# Designing a minibinder against archaeal inosine-5'-monophosphate dehydrogenase

The target is inosine-5'-monophosphate dehydrogenase from Archaea.

Target sequence: MYRVKTGFTVGDAMTLNPITISPDKTLREAGKIMAKEHVGALLVKEQEKIVGILTEQDIVRKAVAVLGNPANRKIKEIMATELVTTTPEEDIFEAIRIMRDYNIRHLPVLHENKFIGLVTLKDILKIEPDLYEILVENIELREAERKPVK

Starting binder sequence: PTDQETMVMSMAHEVALKSRRKNLSSLEAKKEYALKTMRERIAEQGLTESEQKILYTEFEKAWNKQ

The predicted pose of the binder on its target:
């Protein structure tokens, strides 16, 4: 809801063609794909529809930390189903704020009701390292400075 | 800086980066394009005098870093 726009969009930063997987696959299968493809998240697809997202963080926190046989569990048992999304046209500052407000690190990107990409804070580094400092670290620095030391 | 000031700083970097990537004949032509772009953004988004100072100051930093 800011009057000023940065001019950088989600489309400038996003990774196209996110990898998908069936909700009926196991967490071992998901982990193998994440490792091989060097990605931290997979979109979960069933019959042409995206039904969820699975992250490395979900695997650690929802399966490895709490389940007795995590590798053999199905993706649908732990995937996130309430998706927060953005569009390629959204200003990147708003996408960063969304990721922080919802405490998520992977934000799916929709164009005309189709999932076309994912955006992360790491993707900002691909555009320009100084931009990461300006947009991400300056926000964190201001939050730390708001609290008086005495 | 405020969120608005941070976004203006980011705008400066966006203009510097994208203007340098334009297929134009010289660095001077690219900078003239960047200056024109910033004037358009100022008018379109209603930047205050303070925001304009931030924009141009940060643009020069980003531009000269290359």
């Amino acid at each position: 809801m800011y009057r000023v726009k940065t001019g950088f969009t989600v489309g400038d930063a996003m990774t196209l063609n996110p990898i998908t997987i069936s909700p009926d696959k196991t967490l071992r299968e998901a982990g193998k794909i994440m490792a091989k493809e060097h990605v931290g998240a997979l979109l979960v697809k069933e019959q042409e529809k995206i039904v969820g997202i699975l992250t490395e963080q979900d695997i650690v926190r929802k399966a490895v930390a709490v389940l007795g046989n995590p590798a053999n569990r199905k993706i649908k048992e732990i995937m996130a189903t309430e998706l927060v999304t953005t569009t390629p046209e959204e200003d990147i500052f708003e996408a960063i704020r969304i990721m922080r407000d919802y405490n998520i690190r992977h934000l799916p990107v929709l164009h005309e009701n189709k999932f076309i990409g994912l955006v992360t804070l790491k993707d900002i580094l691909k555009i320009e390292p100084d931009l990461y400092e300006i947009l991400v670290e300056n926000i964190e620095l201001r939050e730390a400075e708001r609290k008086p030391v005495k | 800086p405020t969120d608005q000031e941070t976004m203006v700083m980011s705008m400066a970097h966006e203009v510097a980066l994208k203007s340098r990537r334009k297929n134009l004949s010289s660095l001077e032509a690219k900078k003239e394009y960047a200056l024109k772009t910033m004037r358009e953004r100022i008018a379109e988004q209603g930047l205050t005098e303070s925001e304009q100072k931030i924009l141009y100051t940060e643009f020069e930093k980003a531009w000269n870093k290359q």

All structures and outcomes described here are computational predictions, untested by experiment.

## Along the target's N-terminal segment

Trial 1 makes the substitution L17H in the starting binder, the initial template, and the modelled interaction gets weaker. Leu17, on the binder's helix 1, rests against target Phe8, whereas the histidine variant cannot be placed reliably on the target. A polar imidazole is probably a poorer partner than leucine for this hydrophobic ring.

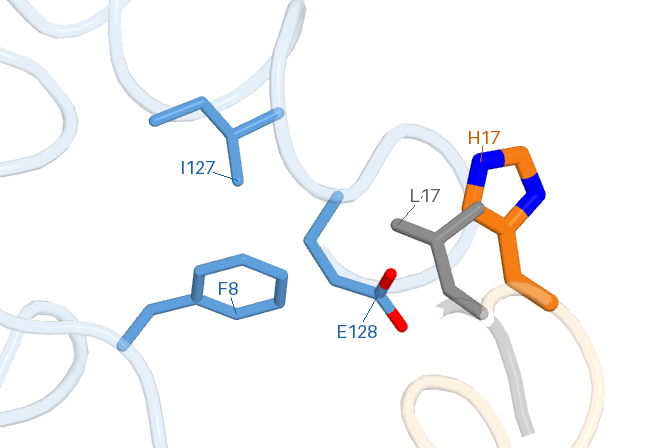
L17H near target Phe8, Ile127 and Glu128, with the old side chain in gray, the new one in orange and target residues in blue. Only one of the repeated predictions is pictured each time, with dashes for its possible hydrogen bonds; the discussion ignores those that don't recur across predictions.

In trial 2, M11Y weakens the modelled interaction. The binder's Met11, also on helix 1, lies against target Thr6. With tyrosine the binding geometry is uncertain, but a rigid ring may be unable to follow the target's loop as flexible methionine does.

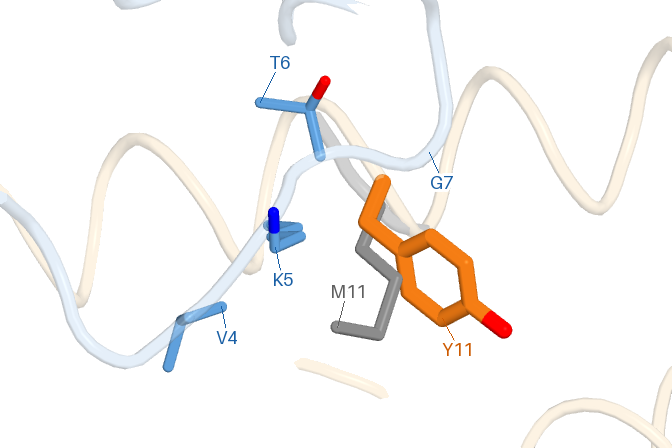
M11Y, overlaid on the template's pose, beside target Val4, Lys5, Thr6 and Gly7.

Trial 3 tests E51Y, and the predicted interaction is weaker. Glu51, on the binder's helix 3, forms a salt bridge with target Arg3. Tyrosine lacks the charge for that pairing, which may explain why no dependable arrangement emerges.

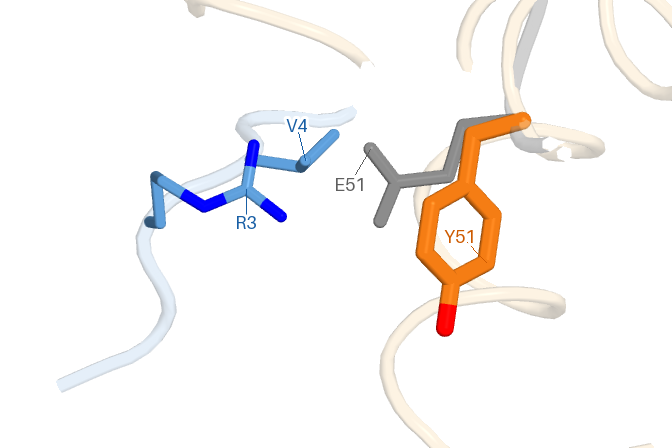
E51Y, superposed on the template's pose, with target Arg3 and Val4.

With P1W + M11E in trial 4, the modelled interaction weakens. The backbone of the binder's Pro1 hydrogen-bonds to target Arg142, and Met11 covers target Thr6. The variant's placement is unresolved, and either the bulky tryptophan or a charge at a packing position could be responsible.

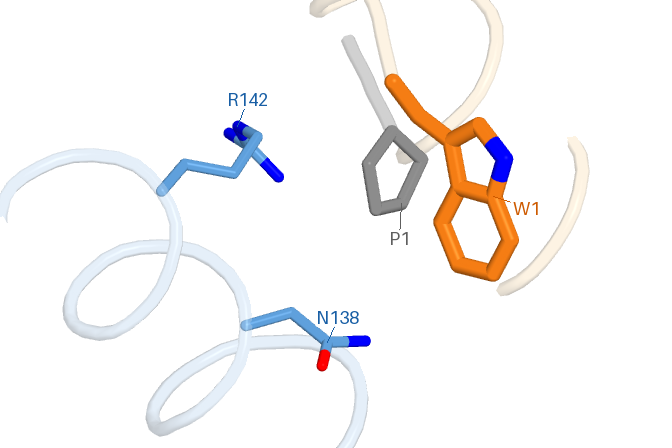
P1W, shown on the template's pose, near target Asn138 and Arg142.

Trial 5, L47Q, gives a weaker modelled interaction. Leu47, in the binder's loop between helices 2 and 3, only grazes target Arg3 and Val4. Such marginal contact does not explain the result, and the glutamine variant yields no trustworthy complex to inspect.

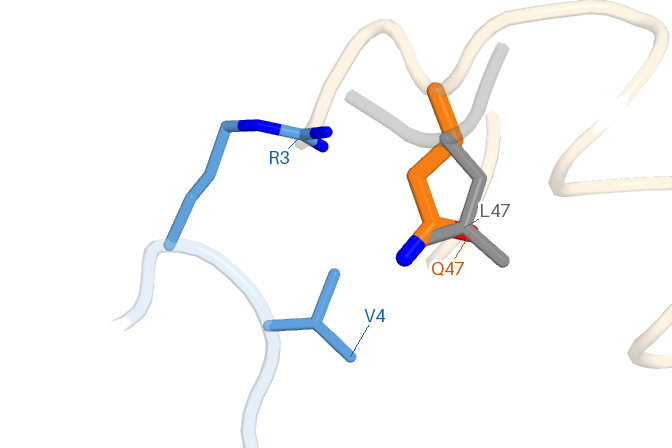
L47Q, laid over the template's pose, next to target Arg3 and Val4.

## The patch around target Phe93 and its flanks

Trial 6 introduces D3N + T6I, and the modelled interaction gets stronger. Both sit early in the binder's helix 1. Asn3 still touches target Phe93, but exchanges aspartate's salt bridge to target Arg142 for a hydrogen bond and lets go of target Tyr2. Ile6 gives up threonine's hydrogen bond to Arg142, keeps the packing on target Phe93, Ile134 and Leu135, and also reaches Asn138.

Elsewhere, the binder's Met7 now meets target Lys5 and its His13 meets target Glu128, while its Gln4 loses a hydrogen bond to the backbone of target Val4. Replacing a hydroxyl with hydrocarbon plausibly suits the nonpolar patch, although the substitutions cannot be credited separately. This variant becomes the template.

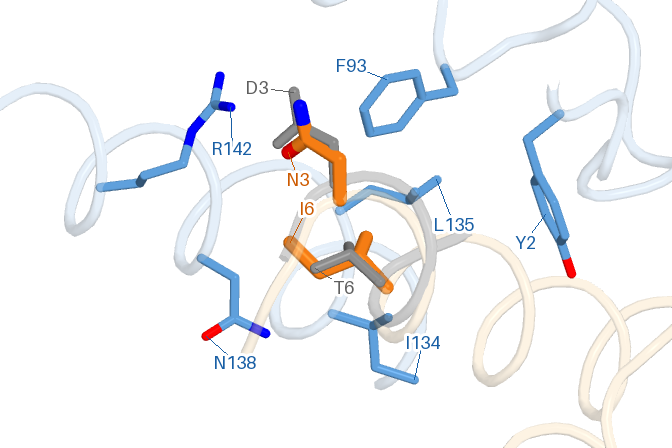
D3N + T6I among target Tyr2, Phe93, Ile134, Leu135, Asn138 and Arg142.

Trial 7 applies L17H to the new template and weakens the predicted interaction. The binder's Leu17 still leans on target Phe8, and histidine again leaves the docking in doubt. The preference for a nonpolar side chain here seems to survive changes further along the helix.

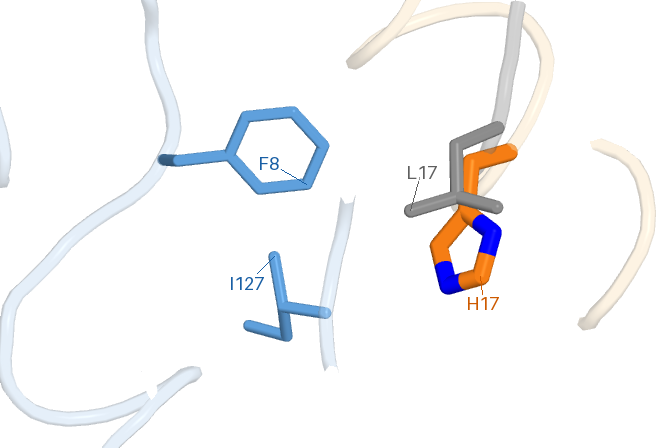
L17H beside target Phe8 and Ile127.

In trial 8, N3T + M11F makes the modelled interaction much weaker. In the template, Asn3 touches target Phe93 and hydrogen-bonds to target Arg142, while Met11 contacts target Thr6. No reliable complex is predicted. Threonine may fall short of the arginine, and phenylalanine may share tyrosine's apparent difficulty at position 11.

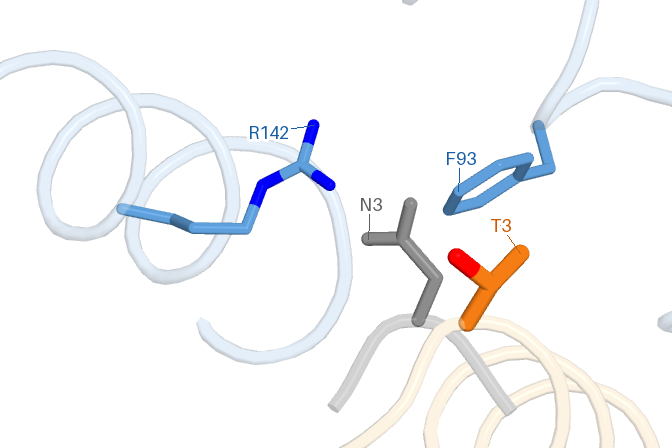
N3T, overlaid on the template's pose, with target Phe93 and Arg142.

For I6Y + E51L, trial 9, the modelled interaction is far weaker. The binder's Ile6 nestles against target Phe93, Ile134, Leu135 and Asn138, whereas Glu51 only brushes target Val4 in this template. Crowding by tyrosine is thus a plausible cause, but the variant's position is uncertain and the lost charge may also matter.

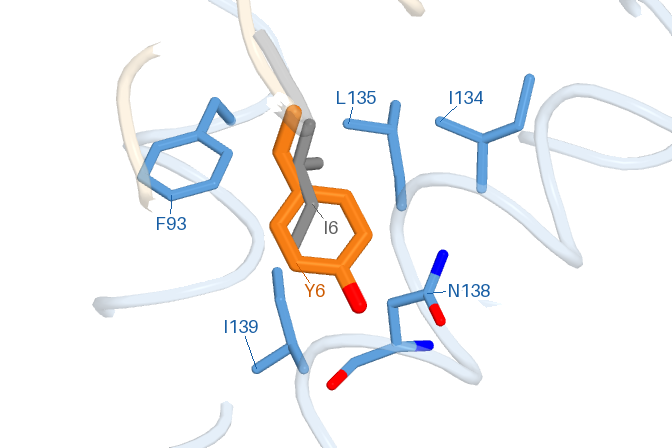
I6Y, superposed on the template's pose, among target Phe93, Ile134, Leu135, Asn138 and Ile139.

Trial 10 reverses a charge with K65E, and the predicted interaction weakens. Lys65, near the end of the binder's helix 3, forms a salt bridge with target Asp130. Glutamate would presumably turn that attraction into repulsion, consistent with the lack of a well-defined complex.

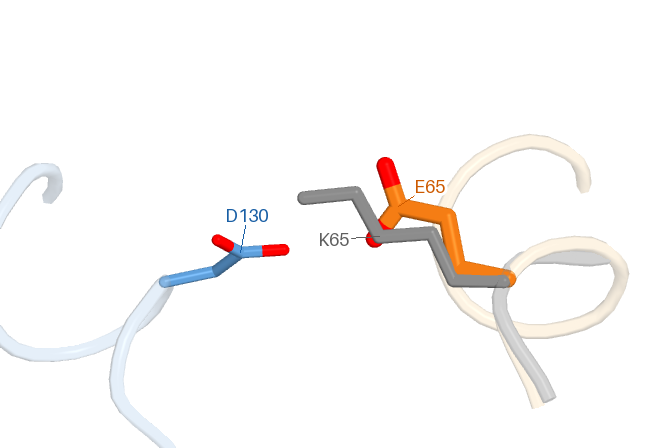
K65E, shown on the template's pose, opposite target Asp130.

## Helix 1 and the supporting contacts

Trial 11 combines P1M + M7I, and the modelled interaction strengthens. At the binder's tip, proline's contact with target Asn138 gives way to a hydrogen bond between the Met1 backbone and target Arg142. On helix 1, Ile7 retains methionine's contacts with target Val4, Lys5, Thr6 and Phe93 and adds Tyr2.

The binder's Leu47 also settles against target Val4, while its Asn3 loses the hydrogen bond to Arg142. Branched isoleucine may fill the space between the target's N-terminal loop and Phe93 more snugly, though this trial cannot separate its effect from that of Met1. Both substitutions pass into the template.

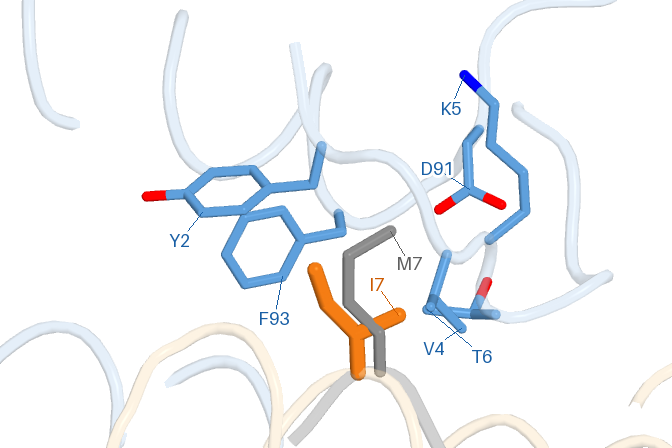
M7I surrounded by target Tyr2, Val4, Lys5, Thr6 and Phe93.

S10V, in trial 12, leaves the modelled interaction much weaker. The binder's Ser10, on helix 1, sits against target Thr6 and Leu135, and the valine variant has no convincing placement. Valine is more hydrophobic, but its branch close to the backbone probably needs more room than this site offers.

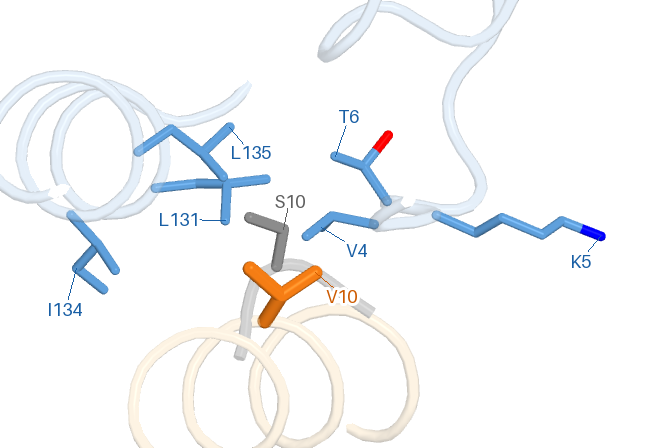
S10V near target Thr6, Leu131, Ile134 and Leu135.

Trial 13 pairs V8T + Q45K, and the predicted interaction weakens sharply. The binder's Val8, on helix 1, makes only glancing contact with target Val4. Its Gln45, on helix 2, hydrogen-bonds through its backbone to target Arg3 and also bonds to the backbone of target Lys5. The variant's geometry is unclear; lysine may disrupt those bonds and be repelled by the basic segment, but threonine could contribute too.

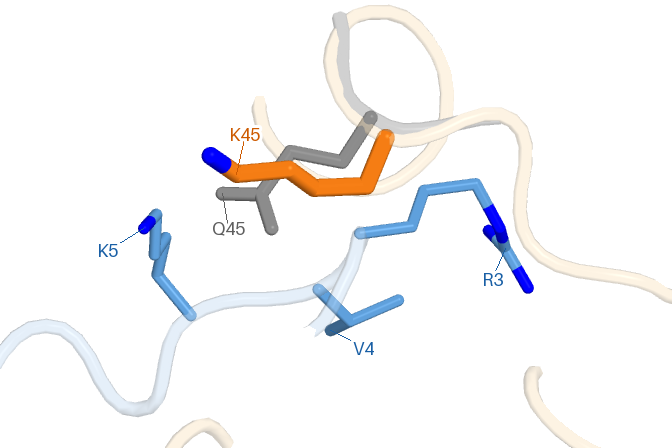
Q45K, laid over the template's pose, alongside target Arg3, Val4 and Lys5.

A far weaker modelled interaction follows M11L + E51F in trial 14. In this template, Met11 lies on target Thr6 and Glu51 again pairs with target Arg3. Phenylalanine cannot form that salt bridge, and leucine may lack methionine's reach. With both changed and no dependable structure, their shares of the loss are unknown.

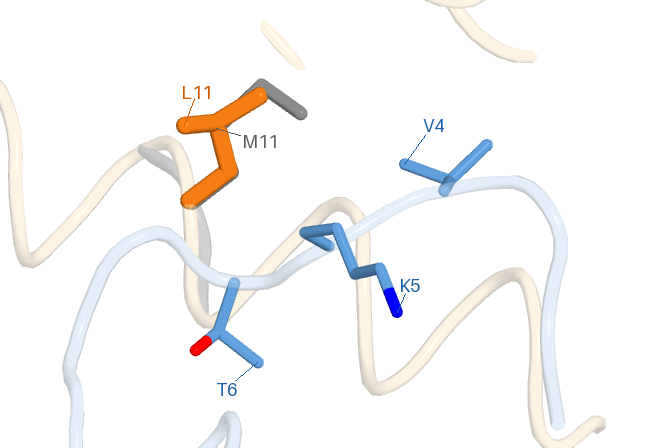
M11L, overlaid on the template's pose, beside target Val4, Lys5 and Thr6.

In trial 15, Q4E strengthens the modelled interaction. On the binder's helix 1, Gln4 touches target Tyr2; Glu4 keeps that contact and adds target Val4, against which the binder's Val8 now also rests. No new salt bridge appears, so the gain may reflect closer packing or a general attraction to the segment bearing target Arg3 and Lys5. The template takes on Glu4.

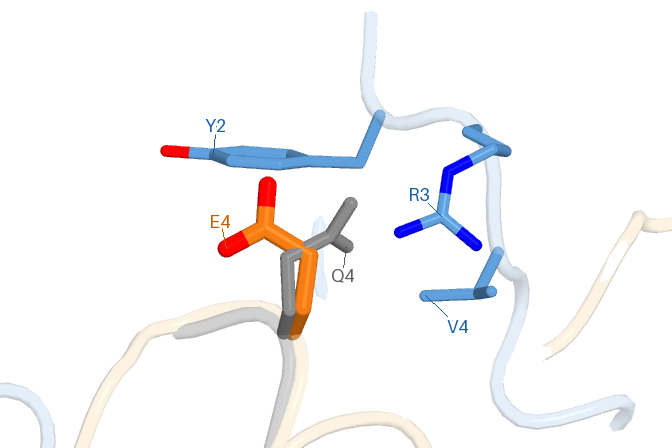
Q4E next to target Tyr2, Arg3 and Val4.

Trial 16 makes S10V in this template, and the predicted interaction becomes far weaker. The binder's Ser10 remains against target Thr6 and Leu135, and valine again prevents a clear docking prediction. The repeated result supports the inference that space here is tight.

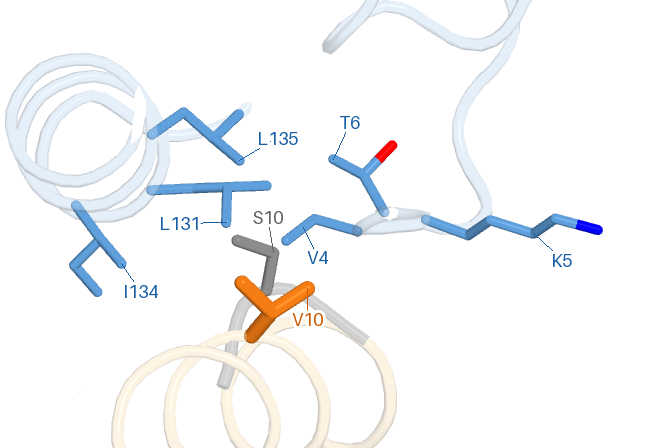
S10V with target Thr6, Leu131, Ile134 and Leu135.

With I6F + K65L in trial 17, the modelled interaction gets much weaker. Where the binder's Ile6 touches target Phe93, Ile134, Leu135 and Asn138, Phe6 keeps only Ile134. Leu65 loses lysine's salt bridge to target Asp130 and finds no lasting partner.

The binder's Ser10 leaves target Leu135 to touch and hydrogen-bond with target Glu128, while its Val8 and Met9 lose target Val4 and Ile134, respectively. This suggests that an oversized ring displaces helix 1, although the missing salt bridge may share responsibility.

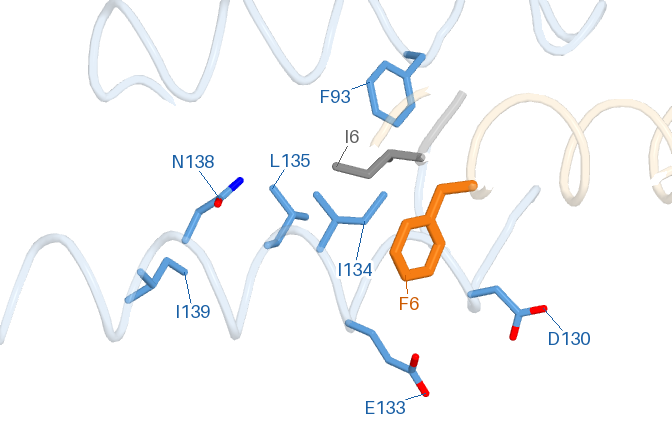
I6F near target Phe93, Ile134, Leu135 and Asn138.

## The interface as a whole

The best design is the template from trial 15, carrying P1M + D3N + Q4E + T6I + M7I. Its modelled interaction is much stronger than the starting binder's, and its interface is predicted with confidence.

Final binder sequence: MTNEEIIVMSMAHEVALKSRRKNLSSLEAKKEYALKTMRERIAEQGLTESEQKILYTEFEKAWNKQ

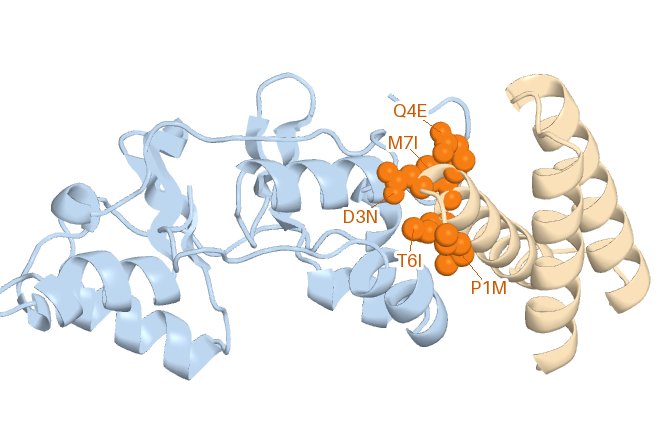
The final complex, with the target in pale blue, the binder in pale orange and side chains that differ from the start as orange spheres.

The predictions favor a helix that lays aliphatic side chains between the target's N-terminal loop and its Phe93, Ile134 and Leu135 patch. The binder's Ile6 covers the patch, and Ile7 links Phe93 to the loop, though each arrived with another substitution. Further along, the preferred binder residues are small Ser10 against target Thr6 and Leu135, flexible Met11 on Thr6, and nonpolar Leu17 on target Phe8. At the helix's start, Asn3 hydrogen-bonds to target Tyr2 in the final model, and glutamate is favored over glutamine at position 4.

Around this core, the predictions favor complementary charges: binder Glu51 opposite target Arg3, and binder Lys65 opposite target Asp130. The binder's Lys18 also pairs with target Asp12, though it is never varied. Gln45 and Leu47 are worth retaining beside target Val4 and Lys5.

The clearest things to avoid, by these predictions, are valine at binder position 10, tyrosine at 11, histidine at 17, glutamine at 47 and disruption of the charge pairs at 51 and 65. Aromatic rings at position 6 also look unfavorable, although they appear only alongside other substitutions. Hydrophobic side chains seem to suit this target where their shape fits the available space.